Mutations in a minibinder against an Aerococcaceae AhpC/TSA antioxidant protein

Target, an AhpC/TSA family antioxidant from Aerococcaceae (possibly a single domain): MSVQEVKFKGEPIEVKGDQPQVGQAAPDAKLTNSKGEKVQLSDVLKDKVTIISVIPNVLTRTCELQTKQFADKTKDKGYQYITVSRNSVDEFNQWNEENELDVNTYSDLDKEFGKAYGLDIDLMDAPLLARSVFVVDKDGEIKYSQIVPEVSEEPDYEPALAAADAL

Starting minibinder: MFEFTSSTPEDRVEEYLDYFKDVLEHYARTFRILLRAVRSGNDKKEVKNQFQEFFVDLEMTMENLVKDAERLMELMKQ

Predicted starting complex, target first:
């Protein structure tokens, strides 16, 4: 149950719902993978240490930086990195292609992830996800979380990486 | 915020220029994606929202680039 204030360019914005806490089971949600297939997040997370990078819109500079930073910092690690946003499968796939990357992307098209994680925001009349990072262990337990207080700023990378490294 | 890591003025100039080019390439790539969405006949409301976000994001980033250039100029006086 979080009442954490979130801002966009210094102006308060409402974050709808309650975020899961460290020590809780990572909520499940139906997501759409890069092939357009519906999958359950619980199946994606099963038996893996995972960094879940949540971004409002991969087509913006700060979201691109977050995605590229985690992709780079995790490429030689033994754990999984995934990116979640409200971007369509086509937007993610074009972004990957234009950047010559193969980031593991999941689209919250059914809006289940935003609801389950309490991350729903409105930016400029678009229903998006608040910028955040979660680290989930092999048993599906949340070991680290950050809801970024200023949406226009990057998350803290090192604490998330340290949490994943320790698992 | 862009952080200079190079210790020499010449290397800081190149560091900033590389960053500046990367920013411009980002907006070229994303603008191309948005133009494809227009040509493909994607949902007009969703496309409109993406362009609105694009211009807000662009403005913010350009303001930061100006501040970064001012910091480079100050470092070059040392």
């Amino acid at each position: 149950m979080s009442v954490q204030e979130v801002k966009f360019k210094g102006e308060p914005i409402e974050v709808k719902g309650d975020q899961p806490q460290v020590g809780q089971a990572a909520p499940d949600a139906k997501l759409t993978n890069s092939k357009g297939e519906k999958v359950q997040l619980s199946d994606v997370l099963k038996d893996k240490v995972t960094i879940i990078s949540v971004i409002p819109n991969v087509l913006t500079r700060t979201c691109e930086l977050q995605t590229k930073q985690f992709a780079d910092k995790t490429k030689d690690k033994g754990y999984q990195y995934i990116t979640v946003s409200r971007n369509s499968v086509d937007e993610f796939n074009q972004w990957n292609e234009e950047n010559e990357l193969d980031v593991n992307t999941y689209s919250d098209l059914d809006k289940e992830f935003g609801k389950a994680y309490g991350l729903d925001i409105d930016l400029m009349d678009a229903p998006l996800l608040a910028r955040s990072v979660f680290v989930v262990d092999k048993d599906g337990e949340i070991k680290y979380s950050q809801i970024v207080p200023e949406v226009s700023e990057e998350p803290d990378y090192e604490p998330a990486l340290a949490a994943a490294d320790a698992l | 915020m862009f952080e200079f890591t190079s210790s020499t003025p010449e290397d800081r100039v190149e560091e900033y220029l590389d960053y500046f080019k990367d920013v411009l390439e980002h907006y070229a790539r994303t603008f191309r994606i948005l133009l494809r969405a227009v040509r493909s006949g994607n949902d007009k409301k969703e496309v409109k929202n993406q362009f609105q976000e694009f211009f807000v994001d662009l403005e913010m980033t350009m303001e930061n680039l100006v501040k970064d250039a001012e910091r480079l100029m100050e470092l070059m006086k040392q």

All structures and binding outcomes here were predicted by computation rather than measured.

The first design carried Met1→Ser and Ile33→Leu, and came out behind the starting reference in the prediction. In the binder's first helix, Ile33 had packed against target Leu59, Gln94, Trp95 and Glu98; leucine kept only Gln94, suggesting a poorer shape for this patch. Binder Arg36 and Gln50 also lost hydrogen bonds, although Ser1 gained a backbone bond to target Glu154.

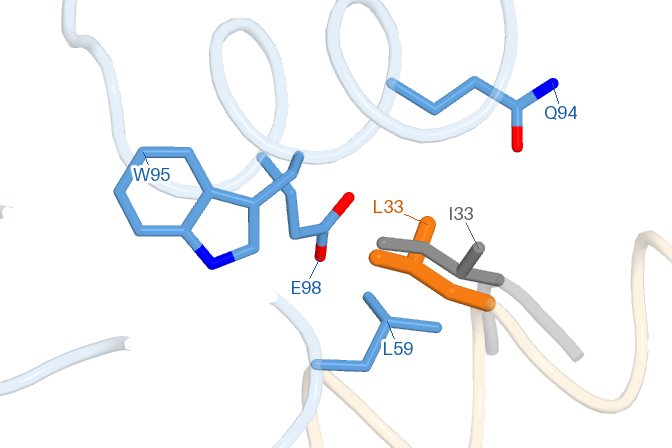
Ile33→Leu beside target Leu59, Gln94, Trp95 and Glu98, with the old side chain gray, the new one orange and target residues blue. Only one of the repeated predictions is pictured each time, with dashes for its possible hydrogen bonds; a bond that most other predictions lack is treated as absent in the text.

Ile33→Val with Gln50→Met was far less likely to bind, by the model. The shorter valine reached target Leu59 and Gln94 but not Trp95 or Glu98. In the second helix, methionine packed against target Glu91 but could not replace glutamine's hydrogen bonds to that residue and Asn57.

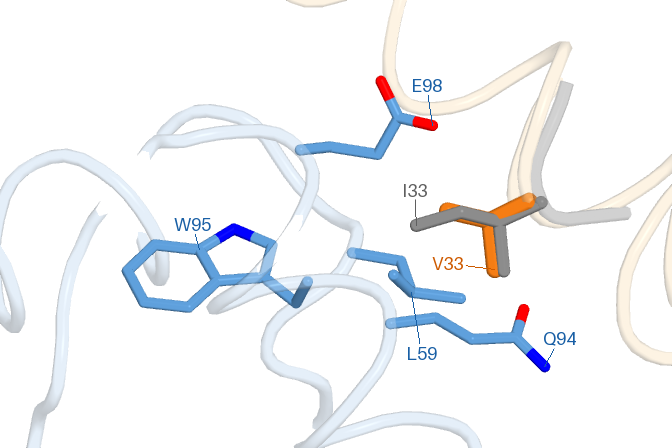
Ile33→Val with target Leu59, Gln94, Trp95 and Glu98.

His26→Tyr and Arg36→Asn, both in the first helix, put the next design far behind in the prediction. Tyrosine still packed on target Thr60, Arg61 and Glu64 and found new backbone partners, but lacked histidine's hydrogen bonds to Glu64 and the Arg61 backbone. Neutral Asn36 still bonded to target Gln94 but gave up the salt bridge to Glu98.

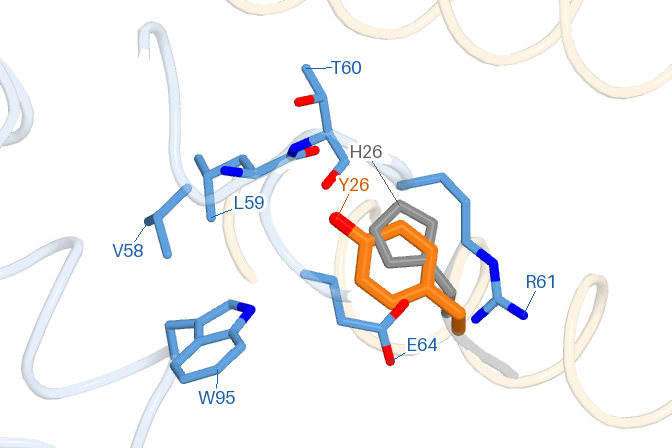
His26→Tyr among target Val58, Leu59, Thr60, Arg61, Glu64 and Trp95.

With Arg29→Leu and Ile33→Asn, the model rated binding far less likely and could not place the binder reliably. Arg29 had formed a salt bridge with target Glu64 and a hydrogen bond with Asn99, neither possible for a leucine side chain. Asparagine presumably also suited target Leu59 and Trp95 poorly.

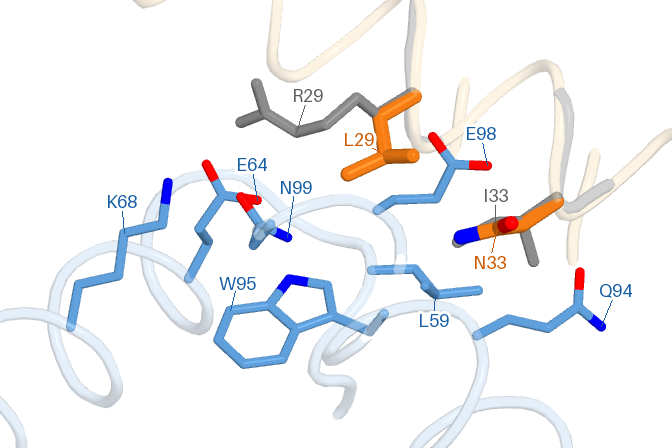
Arg29→Leu and Ile33→Asn, overlaid on the earlier pose, with target Leu59, Glu64, Lys68, Gln94, Trp95, Glu98 and Asn99.

Asp22→Gln plus Ile33→Gln also fell far behind in the prediction, leaving the binding geometry uncertain. The first mutation removed the charge that had paired with target Arg61, and the second put a polar amide where isoleucine had covered a partly hydrophobic patch. Either could have been responsible.

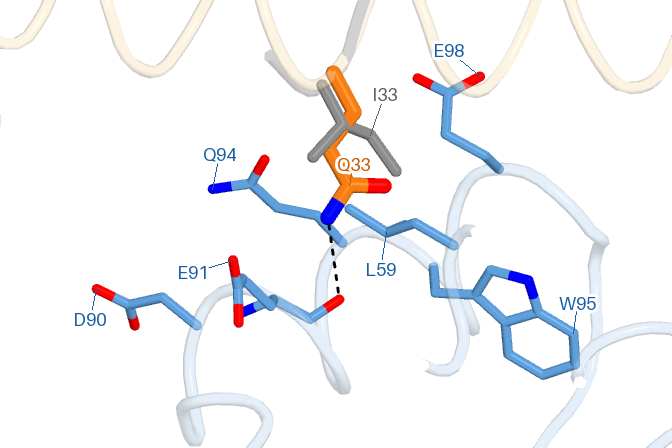
Ile33→Gln near target Leu59, Asp90, Glu91, Gln94, Trp95 and Glu98.

Tyr19→Phe and Tyr27→Phe made the design more likely to bind, by the model, and it became the reference. Both first-helix tyrosines had only grazed target Arg61. Without their hydroxyls, Phe19 still did so and Phe27 had no stable contact. Binder Thr30 gained a hydrogen bond to the target Leu59 backbone, but the mutated residues' own contacts did not explain the improvement.

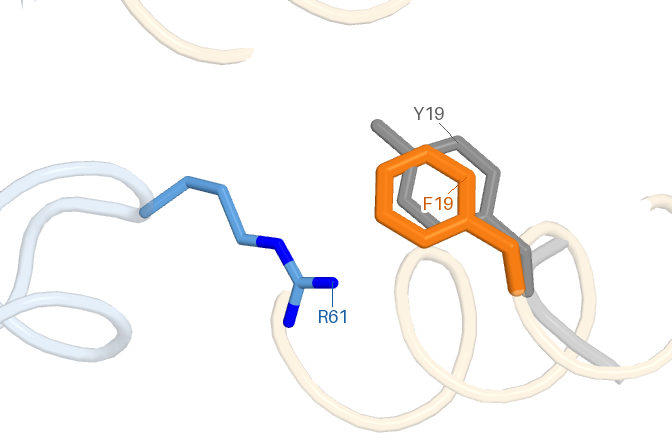
Tyr19→Phe next to target Arg61.

Thr30→Phe with Asp57→Asn came out far behind the new reference in the prediction, with no dependable model of the complex. Thr30 had sat against target Leu59, where a phenyl ring may have been too bulky. Binder Asp57 had packed on target Thr60 and bonded to the Arg61 backbone, and its negative charge may have helped beside that arginine.

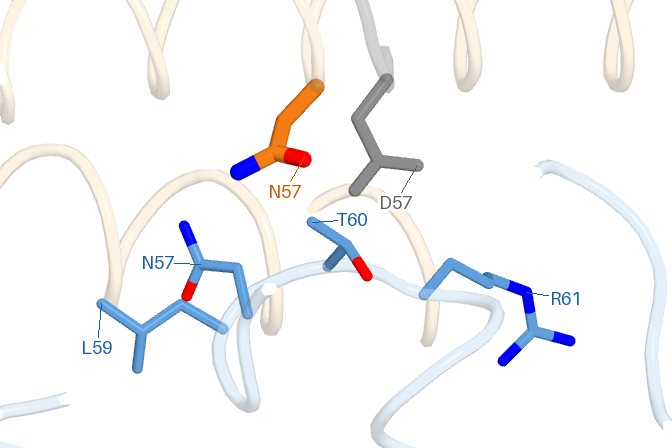
Binder mutation Asp57→Asn with target Asn57, Leu59, Thr60 and Arg61.

The design with Arg36→Glu and Glu53→Asp was less likely to bind, by the model. Asp53 preserved the hydrogen bond to target Asn57 and the packing on Met124. Glu36 lost arginine's salt bridge to target Glu98 and only brushed its former hydrogen-bond partner, Gln94. The charge reversal was the likelier cause, though it was not tested alone.

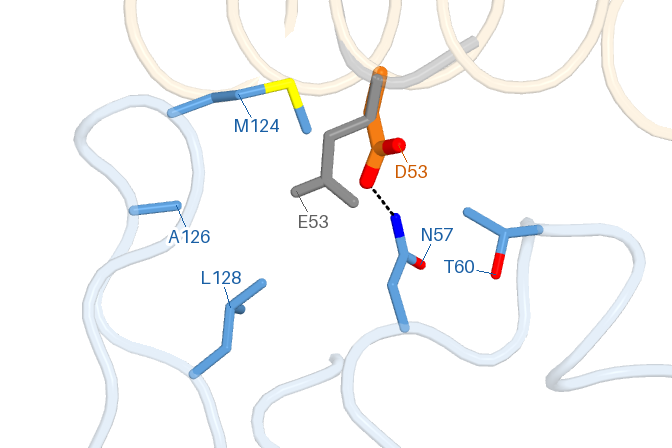
Glu53→Asp with target Asn57, Thr60, Met124, Ala126 and Leu128.

For Arg29→Ala with Met60→Pro, the prediction dropped far behind and gave no trustworthy placement. Alanine lacked the reach and charge for target Glu64 and Asn99. Binder Met60 had rested against target Lys9 and Ser152, and proline, which has no backbone NH, may have distorted the second helix.

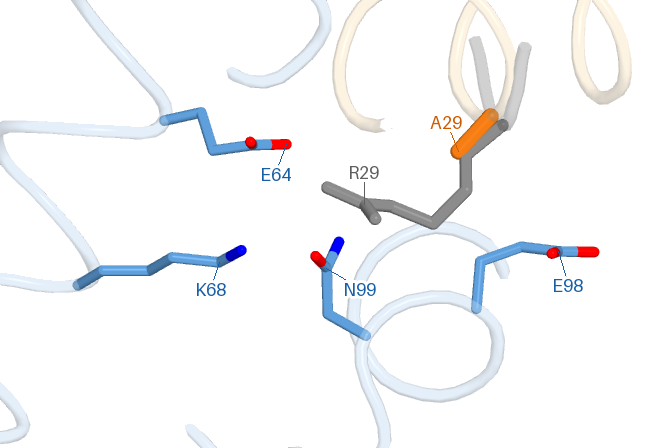
Arg29→Ala, overlaid on the earlier pose, with target Glu64, Lys68, Glu98 and Asn99.

His26→Leu and Ile33→Ala left the binder far less likely to bind, by the model, and its position unresolved. Leucine could not supply histidine's hydrogen bonds to target Arg61 and Glu64, while alanine probably left much of the Leu59 and Trp95 patch uncovered.

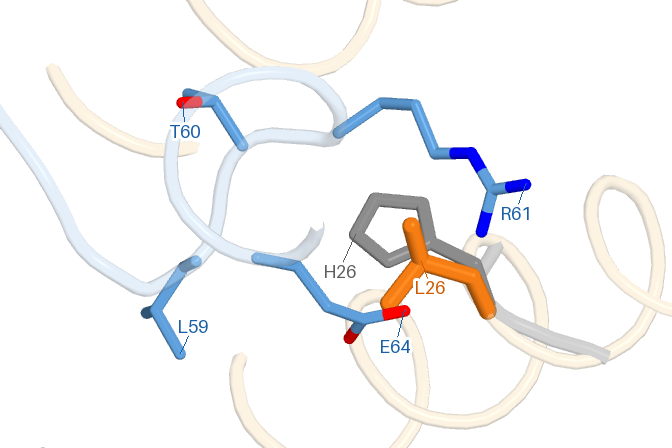
His26→Leu, overlaid on the earlier pose, with target Leu59, Thr60, Arg61 and Glu64.

Val56→Phe and Thr61→Tyr, both in the second helix, came out behind in the prediction. Phe56 kept valine's packing on target Phe8 and Met124 and added Lys9. Where threonine had hardly reached target Arg61, Tyr61 packed against it and bonded to Thr62. Binder Thr30 lost its hydrogen bond, but the contacts offered no clear reason for the decline.

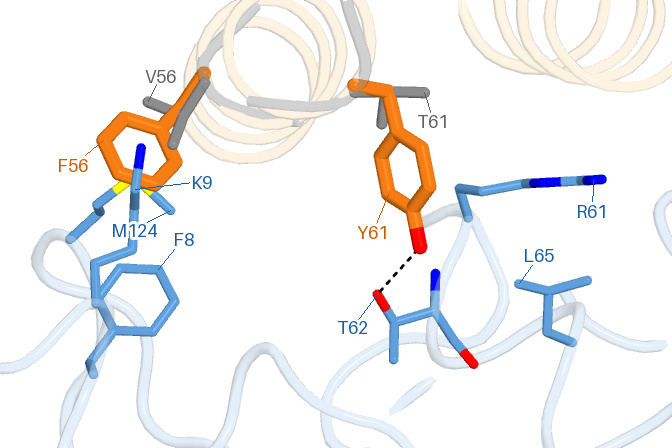
Val56→Phe and Thr61→Tyr with target Phe8, Lys9, Arg61, Thr62, Leu65 and Met124.

Thr30→Val with Glu53→Met came out ahead in the prediction, and this design became the reference. Valine, close to threonine in shape, still packed on target Leu59 without the hydrogen bond. Met53 traded glutamate's hydrogen bond to target Asn57 for packing, kept Met124 and reached Leu128. Nonpolar side chains plausibly suited these hydrophobic neighbors better, although neither mutation was isolated.

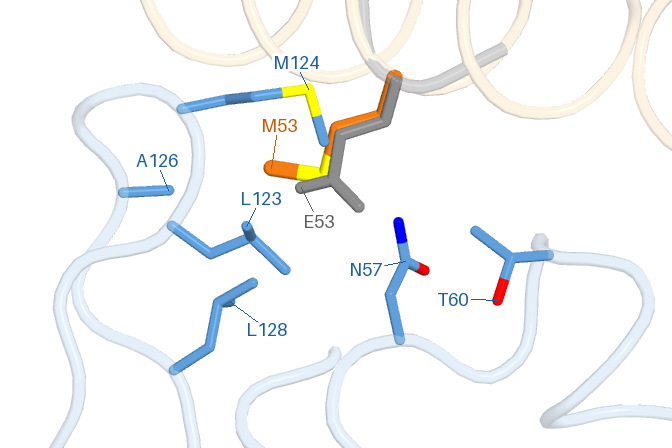
Glu53→Met among target Asn57, Thr60, Leu123, Met124, Ala126 and Leu128.

Against that reference, His26→Lys with Met60→Ile was far less likely to bind, by the model. Lysine only packed on target Glu64, losing histidine's hydrogen bonds and its contacts with Thr60 and Arg61. Ile60 kept target Lys9 but not Ser152. The salt bridge from binder Asp22 to target Arg61 also disappeared, suggesting a wider loosening.

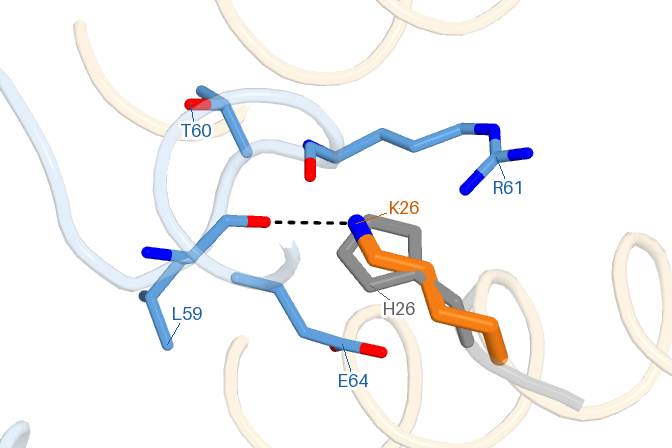
His26→Lys with target Leu59, Thr60, Arg61 and Glu64.

Val38→Ala and Asn49→Lys came out about level in the prediction, so the reference stayed. Neither residue at binder position 38 made steady contact with the target. Asn49 had skimmed target Asp125 and Ala126, and lysine bonded to the Asp125 backbone, while binder Met53 lost its packing on target Asn57.

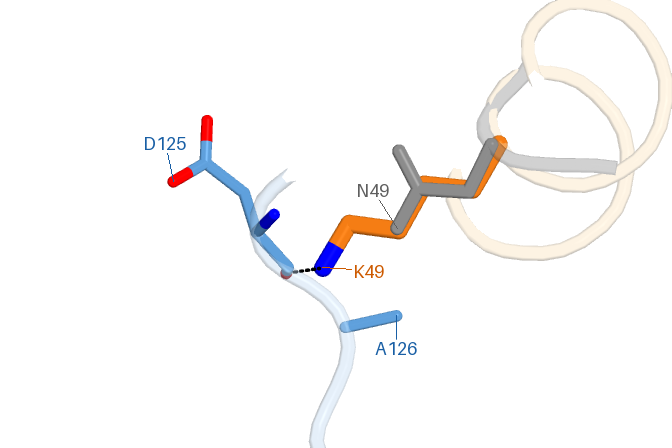
Asn49→Lys beside target Asp125 and Ala126.

With Asn49→Phe and Val56→Ile, binding was about as likely as before, by the model, and neither mutation was kept. Phe49 packed on target Met124, Ala126 and Leu128, and Ile56 retained valine's contacts with Phe8 and Met124. Binder Gln52 gained contact with target Met124, but binder Met53 lost Asn57 and Leu128, so gains and losses may have canceled.

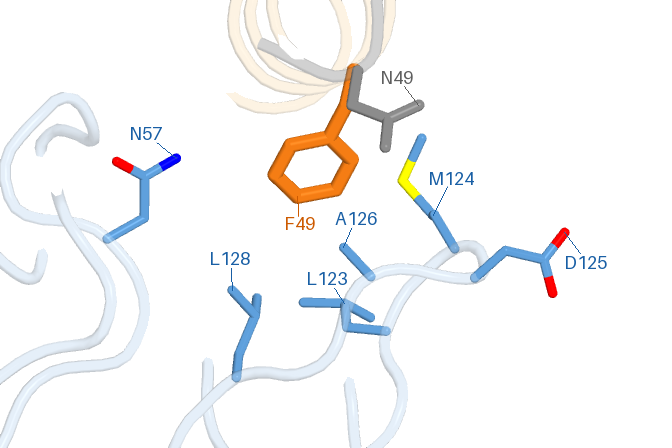
Asn49→Phe with target Asn57, Leu123, Met124, Asp125, Ala126 and Leu128.

The best design carried Tyr19→Phe, Tyr27→Phe, Thr30→Val and Glu53→Met. It came out ahead of the start in the prediction, with a confidently modelled interface.

Final sequence: MFEFTSSTPEDRVEEYLDFFKDVLEHFARVFRILLRAVRSGNDKKEVKNQFQMFFVDLEMTMENLVKDAERLMELMKQ

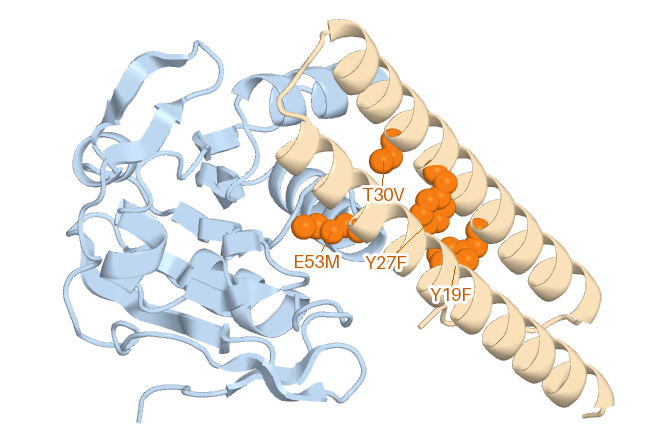
The final complex, with the target pale blue, the binder pale orange and side chains that differ from the start as orange spheres.

Because mutations came in pairs, preferences at single positions remained inferences. On the binder's first helix, the predictions favored Asp22 opposite target Arg61, His26 bonding to Glu64 and the Arg61 backbone, and arginines at 29, 32 and 36 facing Glu64 and Glu98. They favored compact Val30 against target Leu59 and isoleucine at 33 spanning Leu59 and Trp95, along with phenylalanines at the peripheral positions 19 and 27.

On the second helix, they favored polar Gln50 for target Asn57 and Glu91, hydrophobic Met53 for Met124 and Leu128, and valine or isoleucine at 56 for Phe8 and Met124. Binder Asp57 against target Thr60 and Arg61, and binder Met60 against Lys9 and Ser152, completed the interface, while position 49 tolerated varied side chains. The predictions argued against replacing His26 or Ile33, removing the salt-bridging charges, putting proline in the second helix, or adding aromatic bulk at 30, 56 or 61.